# Antibody variants against a DUF2795 domain-containing protein

The target is a DUF2795 domain-containing protein from Streptosporangiales.

Target sequence: MAQASFIEVQKFLSGVDYPASKEQLVQHAKSKGADKQAMEALEALPDQEYDGPNKVSQAVAKSS

Starting antibody Fv, numbered sequentially along each chain: VH: QVQLVQSGAEVKKPGSSVKVSCKASGGISDDFNYSWVRQAPGQGLEYLGWIQPFYGEAKYNEKFKGRVTITADKSTSTAYMELSSLRSEDTAVYYCARGGDSPTIAGLFNYWGQGTMVTVSS VL: DVVMTQSPLSLPVTLGQPASISCRSSQSYVYSDGNTYLYWFQQRPGQSPRRLIYKVSNLDSGVPDRFSGSGSGTDFTLKISRVEAEDVGVYYCMQRIQGLRTFGQGTKLEIK

Structure prediction before any mutation:
């Protein structure tokens, strides 16, 4: 379940202007029509800046 | 700790194109935007655009409207900026820059290349 | 579009004296995380730019504590409490607003 969610998250994060905060990632994914599972994974992230996509994926994986 | 080493100076004619390279020690990372900024002689800094290698997507300053192309090649550890339809006002030093990835080096324009002088003259 | 206006454009300073550089944005923008993404860069003669300050007031690692940044809304300031010879160069503010990155025109700091 958590493994699928971090894979799905990246398809809603193309075009993000990194570095990006958790709130910027959430707003971007929401604007891209992210599903409930992706939104929950992003909202569970630590409240920090993320320098790029791999940092986000790693953080999603740890939160699961 | 990353070094960005750019290609050498170029002299170009109006109407031609230039492609500047930026080799990243340790390779091109999926976790950073690679940006390009230029500086005309005696002038300030001007943003051109960036690429995110993970998605292969680039975003550009609209001022350059279709004249700039930014790419990245992981196999050669190099980012590129190509500017077409060159004009005399494109004479500038072109810099590449990358973000940082440590808690003490946040975000944007952390590392800069040494610059590449591009001269456009007839 | 966003315009960043620096003042003064030329700043002659006596060694050991303070210096202050103003940066004004044509737009005020605070991101949903509460931050203003305002940066300061130093460019010494013949060198590439170097980031000094991120998000208004945070010093980058290795930047001397005689440098400080402040401001909010549309008005931002870079201060050097005691100017040293190595501080000669051009200083740029830059703001990231909605994916744009706009530099001020620069302030040339020189020793008189």

All structures and binding effects are computed by a model rather than measured.

## Heavy-chain D31L and F54I

What happens when aliphatic side chains replace an acid and an aromatic ring?

Result: The variant is predicted to be severely damaging. In the starting design, D31 in CDR-H1 hydrogen-bonds to the backbone of target G52, N54 and K55, while F54 in CDR-H2 rests against target Q10 and P53. Leucine cannot make side-chain hydrogen bonds, a plausible cost, but the variant cannot be placed reliably. The starting design remains the incumbent.

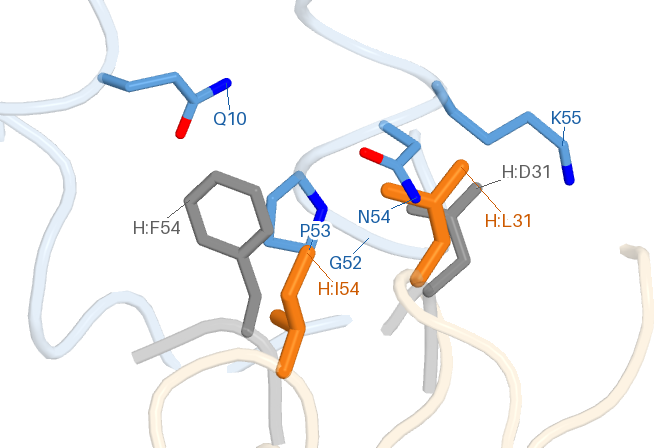
Heavy-chain D31L and F54I overlaid on the earlier pose near target Q10, P53 and N54, with old side chains gray, new ones orange and target residues blue. Each close-up shows one of several predicted models, with close polar atoms joined by dashes; the description keeps to bonds found in a majority of the models.

## Heavy-chain D101E and S102T

Do two conservative replacements in CDR-H3 matter?

Result: They are predicted to be tolerated, and the incumbent stays. Both original residues only graze target D51. E101 adds a salt bridge to target K55, and the T102 backbone bonds to D51, while light-chain R96 loses its hydrogen bond to target Q24. These changes may offset one another.

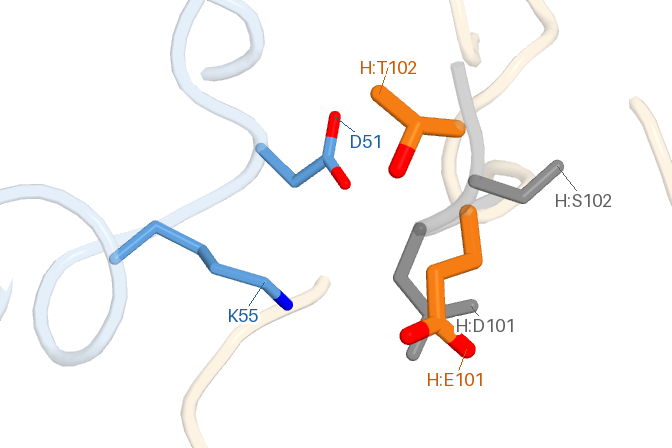
Heavy-chain D101E and S102T beside target D51 and K55.

## Heavy-chain D31Y and G107I

How does added bulk in CDR-H1 and CDR-H3 fare?

Result: The predicted loss is large. Tyrosine removes the carboxylate that binds the target backbone, and isoleucine adds a branched side chain where G107 lies near target P19 and D51. Lost bonds or crowding could be responsible, but there is no dependable structure to check.

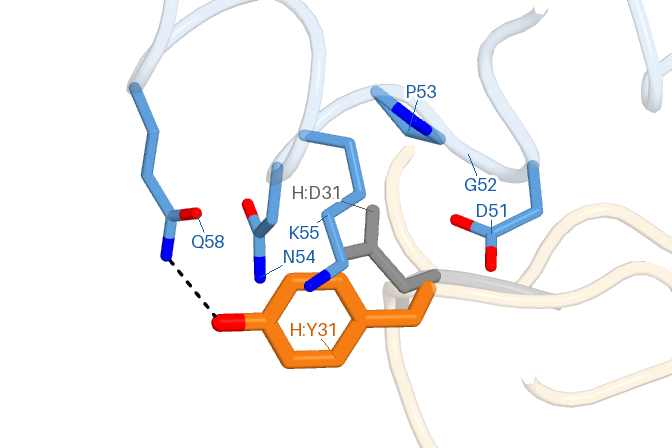
Heavy-chain D31Y near target G52, N54 and K55.

## Heavy-chain A106G and L108N

What follows from making CDR-H3 less hydrophobic?

Result: The pair is predicted to be advantageous. L108 packed against target P19, whereas N108 only brushes Y18 and P19; position 106 keeps a marginal contact with target E49. Elsewhere, light-chain S32 gains hydrogen bonds to target E23 and Q27, although light-chain D33 nears the like charge of E23. The benefit may come from a shift in how the antibody sits. Both replacements carry forward in the new incumbent.

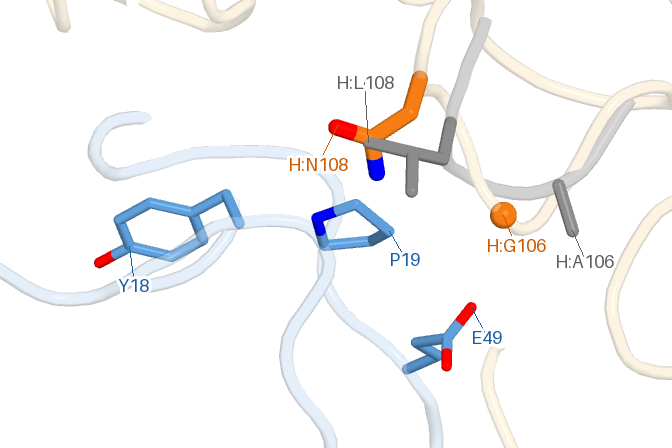
Heavy-chain A106G and L108N with target Y18, P19 and E49.

## Light-chain Y31I and G99P

What do isoleucine in CDR-L1 and proline in CDR-L3 bring?

Result: This variant is inferior to the incumbent by the score. Y31 lies against target Q24, which isoleucine hardly reaches. The backbone hydrogen bond from G99 to target D17 also disappears, consistent with proline lacking an amide hydrogen. Light-chain S32 and D33 lose their bonds to target Q27 and Q24, respectively.

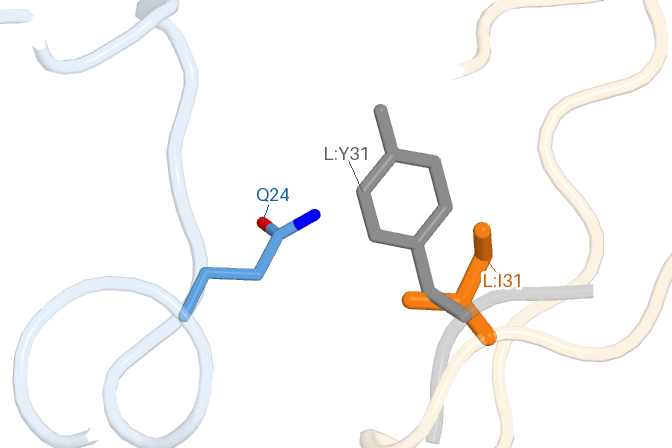
Light-chain Y31I beside target Q24.

## Heavy-chain D30G and light-chain R101F

How does the design respond to removing two charges?

Result: The pair is predicted to be highly damaging, and its binding pose is uncertain. Heavy-chain D30 only skims target P53 and N54, while light-chain R101 in CDR-L3 forms a salt bridge with target D17. Phenylalanine cannot supply that bridge, making it the likelier cause, though neither replacement is tested alone.

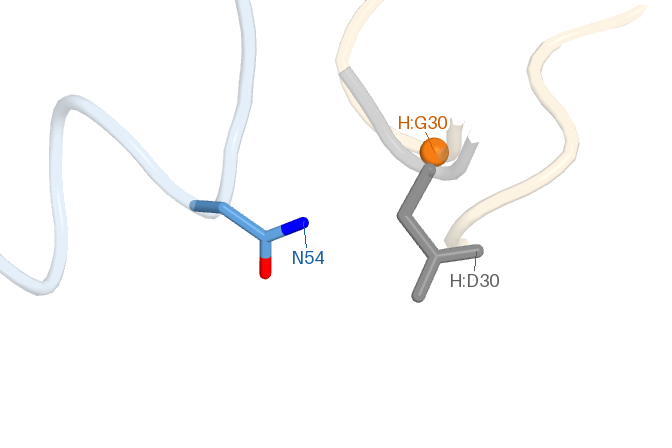
Heavy-chain D30G near target N54.

## Light-chain D33N and R101Y

Can neutral polar side chains stand in for these charged ones?

Result: The outcome is a predicted loss. D33N removes a negative charge near target E23 but gives up hydrogen bonds to target S21 and Q24. Y101 hydrogen-bonds to target D17 in place of the salt bridge. Light-chain S32 also loses both its bonds, and new light-chain contacts with target E49 apparently do not compensate.

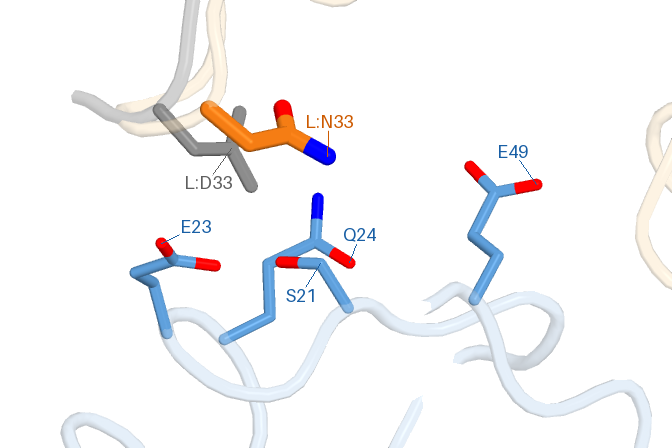
Light-chain D33N with target S21, E23, Q24 and E49.

## Heavy-chain Y55R and light-chain R96M

What if CDR-H2 takes an arginine and CDR-L3 gives one up?

Result: The variant is far inferior by the score. Heavy-chain Y55 bonds to target Q10 and the L13 backbone while nestling against L13, S14 and P53. Light-chain R96 pairs with the charge of target D17 and binds the backbone of D17 and P19. Both networks are probably disrupted, although the model finds no convincing placement.

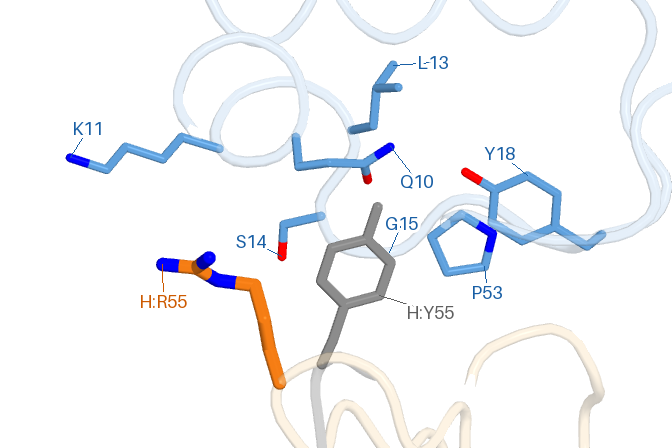
Heavy-chain Y55R among target Q10, L13, S14 and P53.

## Heavy-chain D31H and I105N

Do histidine and asparagine suit these positions?

Result: A large loss is predicted. In the incumbent, D31 binds the target N54 backbone and forms a salt bridge with target K55, while I105 in CDR-H3 leans on target E49. Histidine lacks the negative charge for that bridge, but an unresolved pose leaves this explanation tentative.

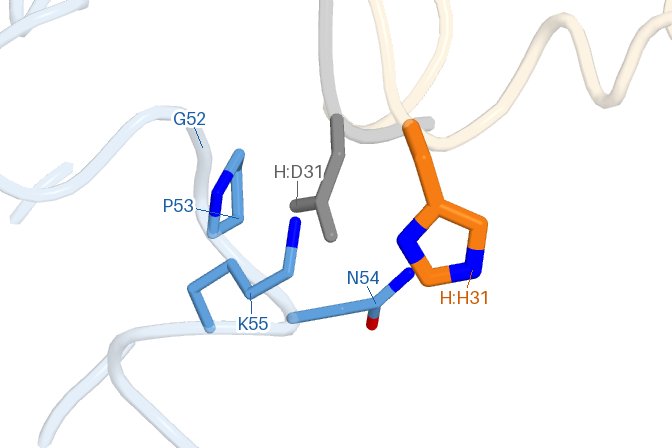
Heavy-chain D31H overlaid on the earlier pose beside target G52, P53, N54 and K55.

## Heavy-chain N33W and light-chain G99K

What do larger side chains do in CDR-H1 and CDR-L3?

Result: Together they are predicted to be strongly damaging. Tryptophan trades the N33 hydrogen bond to the target Y18 backbone for packing against Y18 and P19. Lysine reaches the target G15 backbone, but the G99 bond to target D17 is gone, as is heavy-chain W50 packing against D17. Bulk may disturb the fit around this target loop.

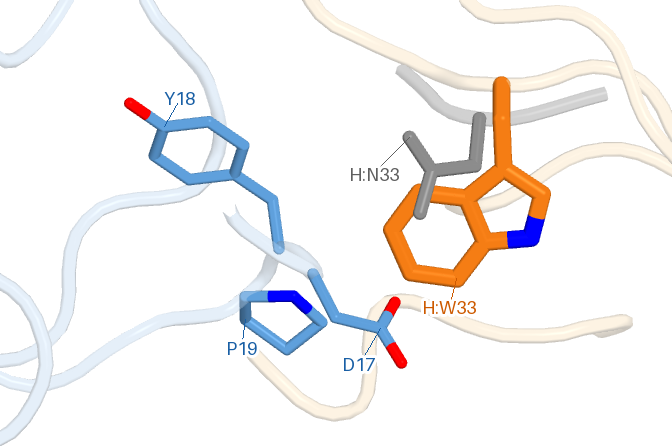
Heavy-chain N33W beside target D17, Y18 and P19.

## Heavy-chain N33D and I105G

How do an acid in CDR-H1 and a glycine in CDR-H3 combine?

Result: The variant is superior by the score. Both positions actually lose contacts: D33 gives up the bond to the target Y18 backbone, and G105 leaves target E49. However, heavy-chain N108 and light-chain R96 now bond to that Y18 backbone, and heavy-chain Y55 packs against Y18. The gain may therefore come from neighbors settling around the target loop. This variant becomes the incumbent, keeping both replacements.

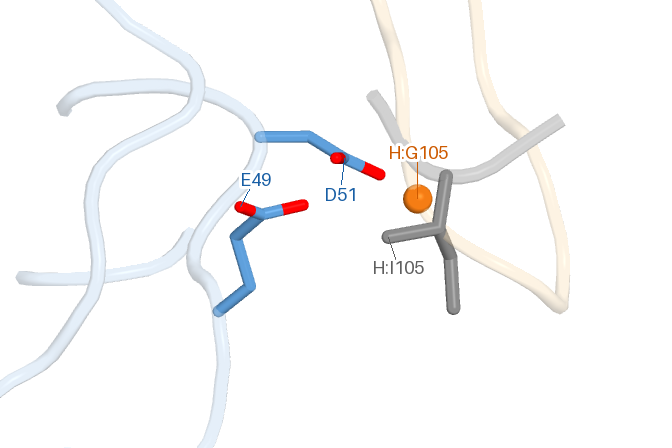
Heavy-chain I105G near target E49 and D51.

## Heavy-chain F54W and G107A

What comes of a larger ring and an extra methyl group?

Result: They bring a predicted loss. F54 contacts target Q10, P53 and N54, and tryptophan keeps only the latter two. Alanine packs against target P19 and D51, where glycine made little contact. The missing Q10 contact or reduced loop flexibility may outweigh that added packing.

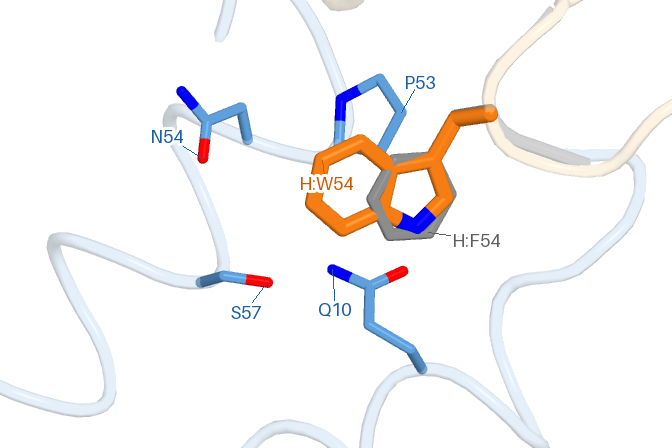
Heavy-chain F54W with target Q10, P53 and N54.

## Heavy-chain G105T and N108Q

How does CDR-H3 respond to modestly larger polar residues?

Result: By the score, this variant is inferior. Neither glycine nor threonine at 105 holds a stable contact. Q108 retains the bond to the target Y18 backbone and adds contacts with D17 and P19. Meanwhile, heavy-chain D33 approaches the like charge of D17, and heavy-chain K59 loses its bond to the target G15 backbone, which may explain the cost.

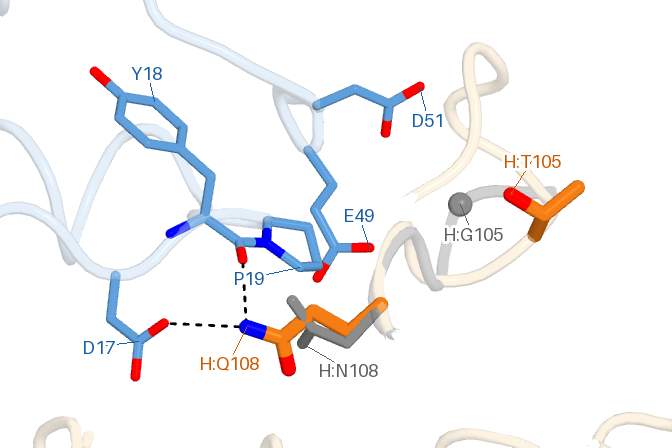
Heavy-chain N108Q and G105T with target D17, Y18, P19 and E49.

## Heavy-chain D31S and G105K

What happens with a small hydroxyl side chain at 31 and a lysine at 105?

Result: The combination is predicted to be very damaging and yields no trustworthy pose. The incumbent's D31 bonds to both the backbone and side chain of target N54, an arrangement serine may be too short to reproduce. Lysine could also strain CDR-H3, so the cause remains open.

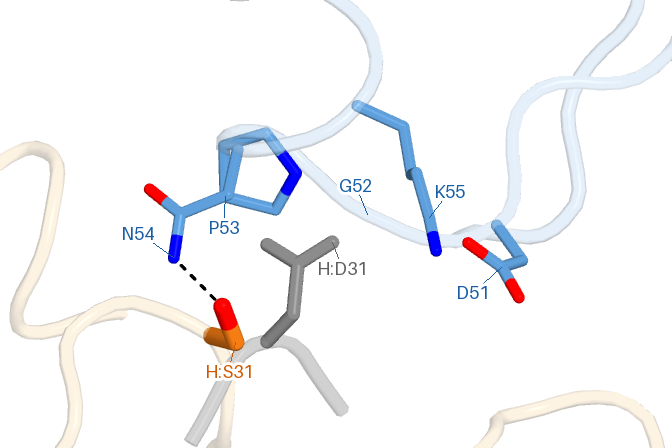
Heavy-chain D31S near target G52, N54 and K55.

## Heavy-chain D31G and Y55W

What is the effect of removing one side chain and enlarging another?

Result: The variant falls far below the incumbent by the score. Glycine loses the hydrogen bonds to target N54. Tryptophan touches target Q10 and S14 but lacks tyrosine's bonds to Q10, Y18 and the L13 backbone, along with its packing against L13, Y18 and P53. Either change could account for much of the loss.

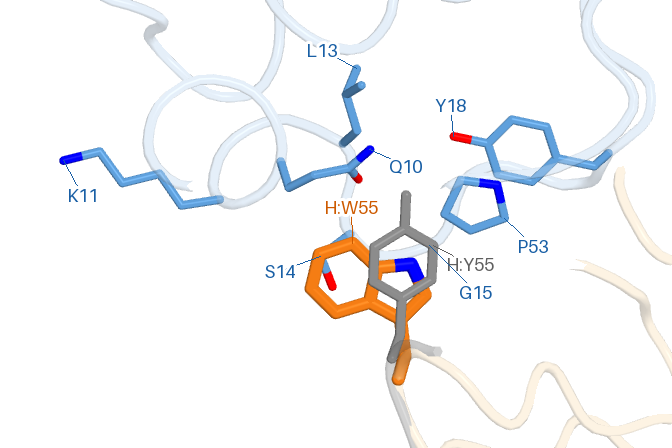
Heavy-chain Y55W among target Q10, L13, S14, Y18 and P53.

## Light-chain Y37F and R96K

Is it enough to keep the ring at 37 and the charge at 96?

Result: The pair is predicted to be tolerated, leaving the incumbent in place. F37 in CDR-L1 exchanges hydrogen bonds to target Q24 and E49 for packing against P19. K96 loses the backbone bonds to target D17 and P19 but preserves the D17 salt bridge and the Y18 backbone bond. This suggests that charge matters more here than arginine's full network.

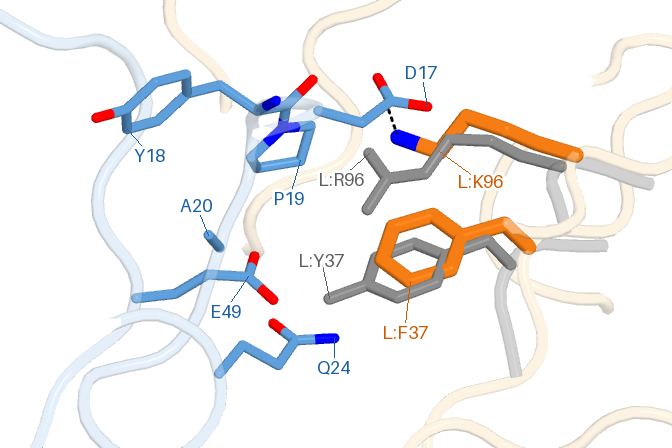
Light-chain R96K and Y37F with target D17, Y18, P19, Q24 and E49.

## Heavy-chain D33L and light-chain R96H

How do leucine and histidine perform beside the target's D17 loop?

Result: The predicted loss is substantial. Leucine packs against target Y18, which aspartate scarcely reached, while heavy-chain Y55 loses its contacts with Y18. Histidine hydrogen-bonds to target D17 but makes neither arginine's salt bridge nor its backbone bonds. Both the lost charge and the rearrangement around Y18 may contribute.

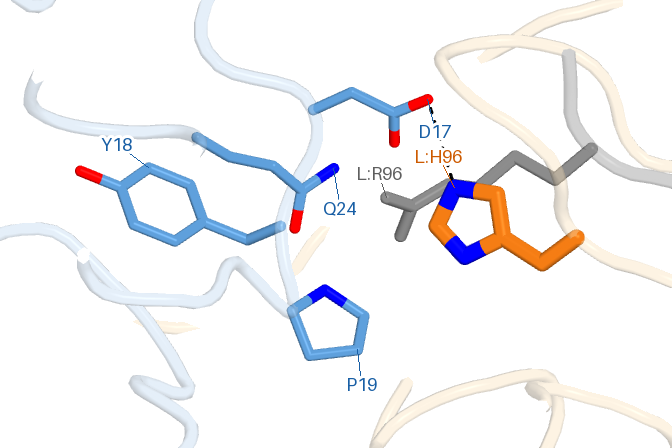
Light-chain R96H beside target D17, Y18 and P19.

## The resulting design

The best design overall carries heavy-chain N33D, I105G, A106G and L108N, with the light chain unchanged. It is far superior to the start by the score, and its predicted interface is moderately confident.

Final sequence: VH: QVQLVQSGAEVKKPGSSVKVSCKASGGISDDFDYSWVRQAPGQGLEYLGWIQPFYGEAKYNEKFKGRVTITADKSTSTAYMELSSLRSEDTAVYYCARGGDSPTGGGNFNYWGQGTMVTVSS VL: DVVMTQSPLSLPVTLGQPASISCRSSQSYVYSDGNTYLYWFQQRPGQSPRRLIYKVSNLDSGVPDRFSGSGSGTDFTLKISRVEAEDVGVYYCMQRIQGLRTFGQGTKLEIK

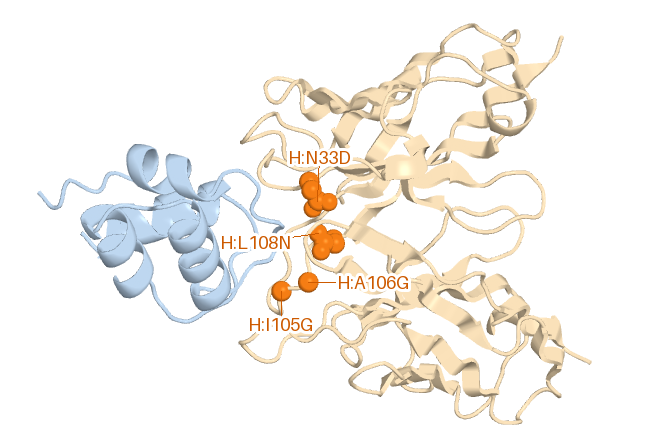
The whole final complex, with the target pale blue, the binder pale orange and side chains that differ from the start as orange spheres.

## What this target wants from a binder

Because every variant pairs two replacements, preferences at single positions are inferences.

Around target D17, the predictions favor positive charge: arginine at light-chain 101, and arginine or lysine at light-chain 96. Heavy-chain W50 and the backbone of light-chain G99 complete this site. Near target N54 they favor aspartate at heavy-chain 31, since every variant replacing it shows a large predicted loss. Heavy-chain F54 and Y55 supply aromatic packing around target P53, with tyrosine adding hydrogen bonds. Light-chain Y31, S32 and D33 offer a ring and polar groups to the helix bearing target E23, Q24 and Q27.

In CDR-H3, the predictions favor glycines at 105 to 107 and asparagine at 108, alongside a small polar residue at heavy-chain 33. These appear to let the antibody settle around target Y18. The predictions argue against bulk at these positions, tryptophan at heavy-chain 54 or 55, and neutralizing the partners of target D17, even where the replacement makes new contacts of its own.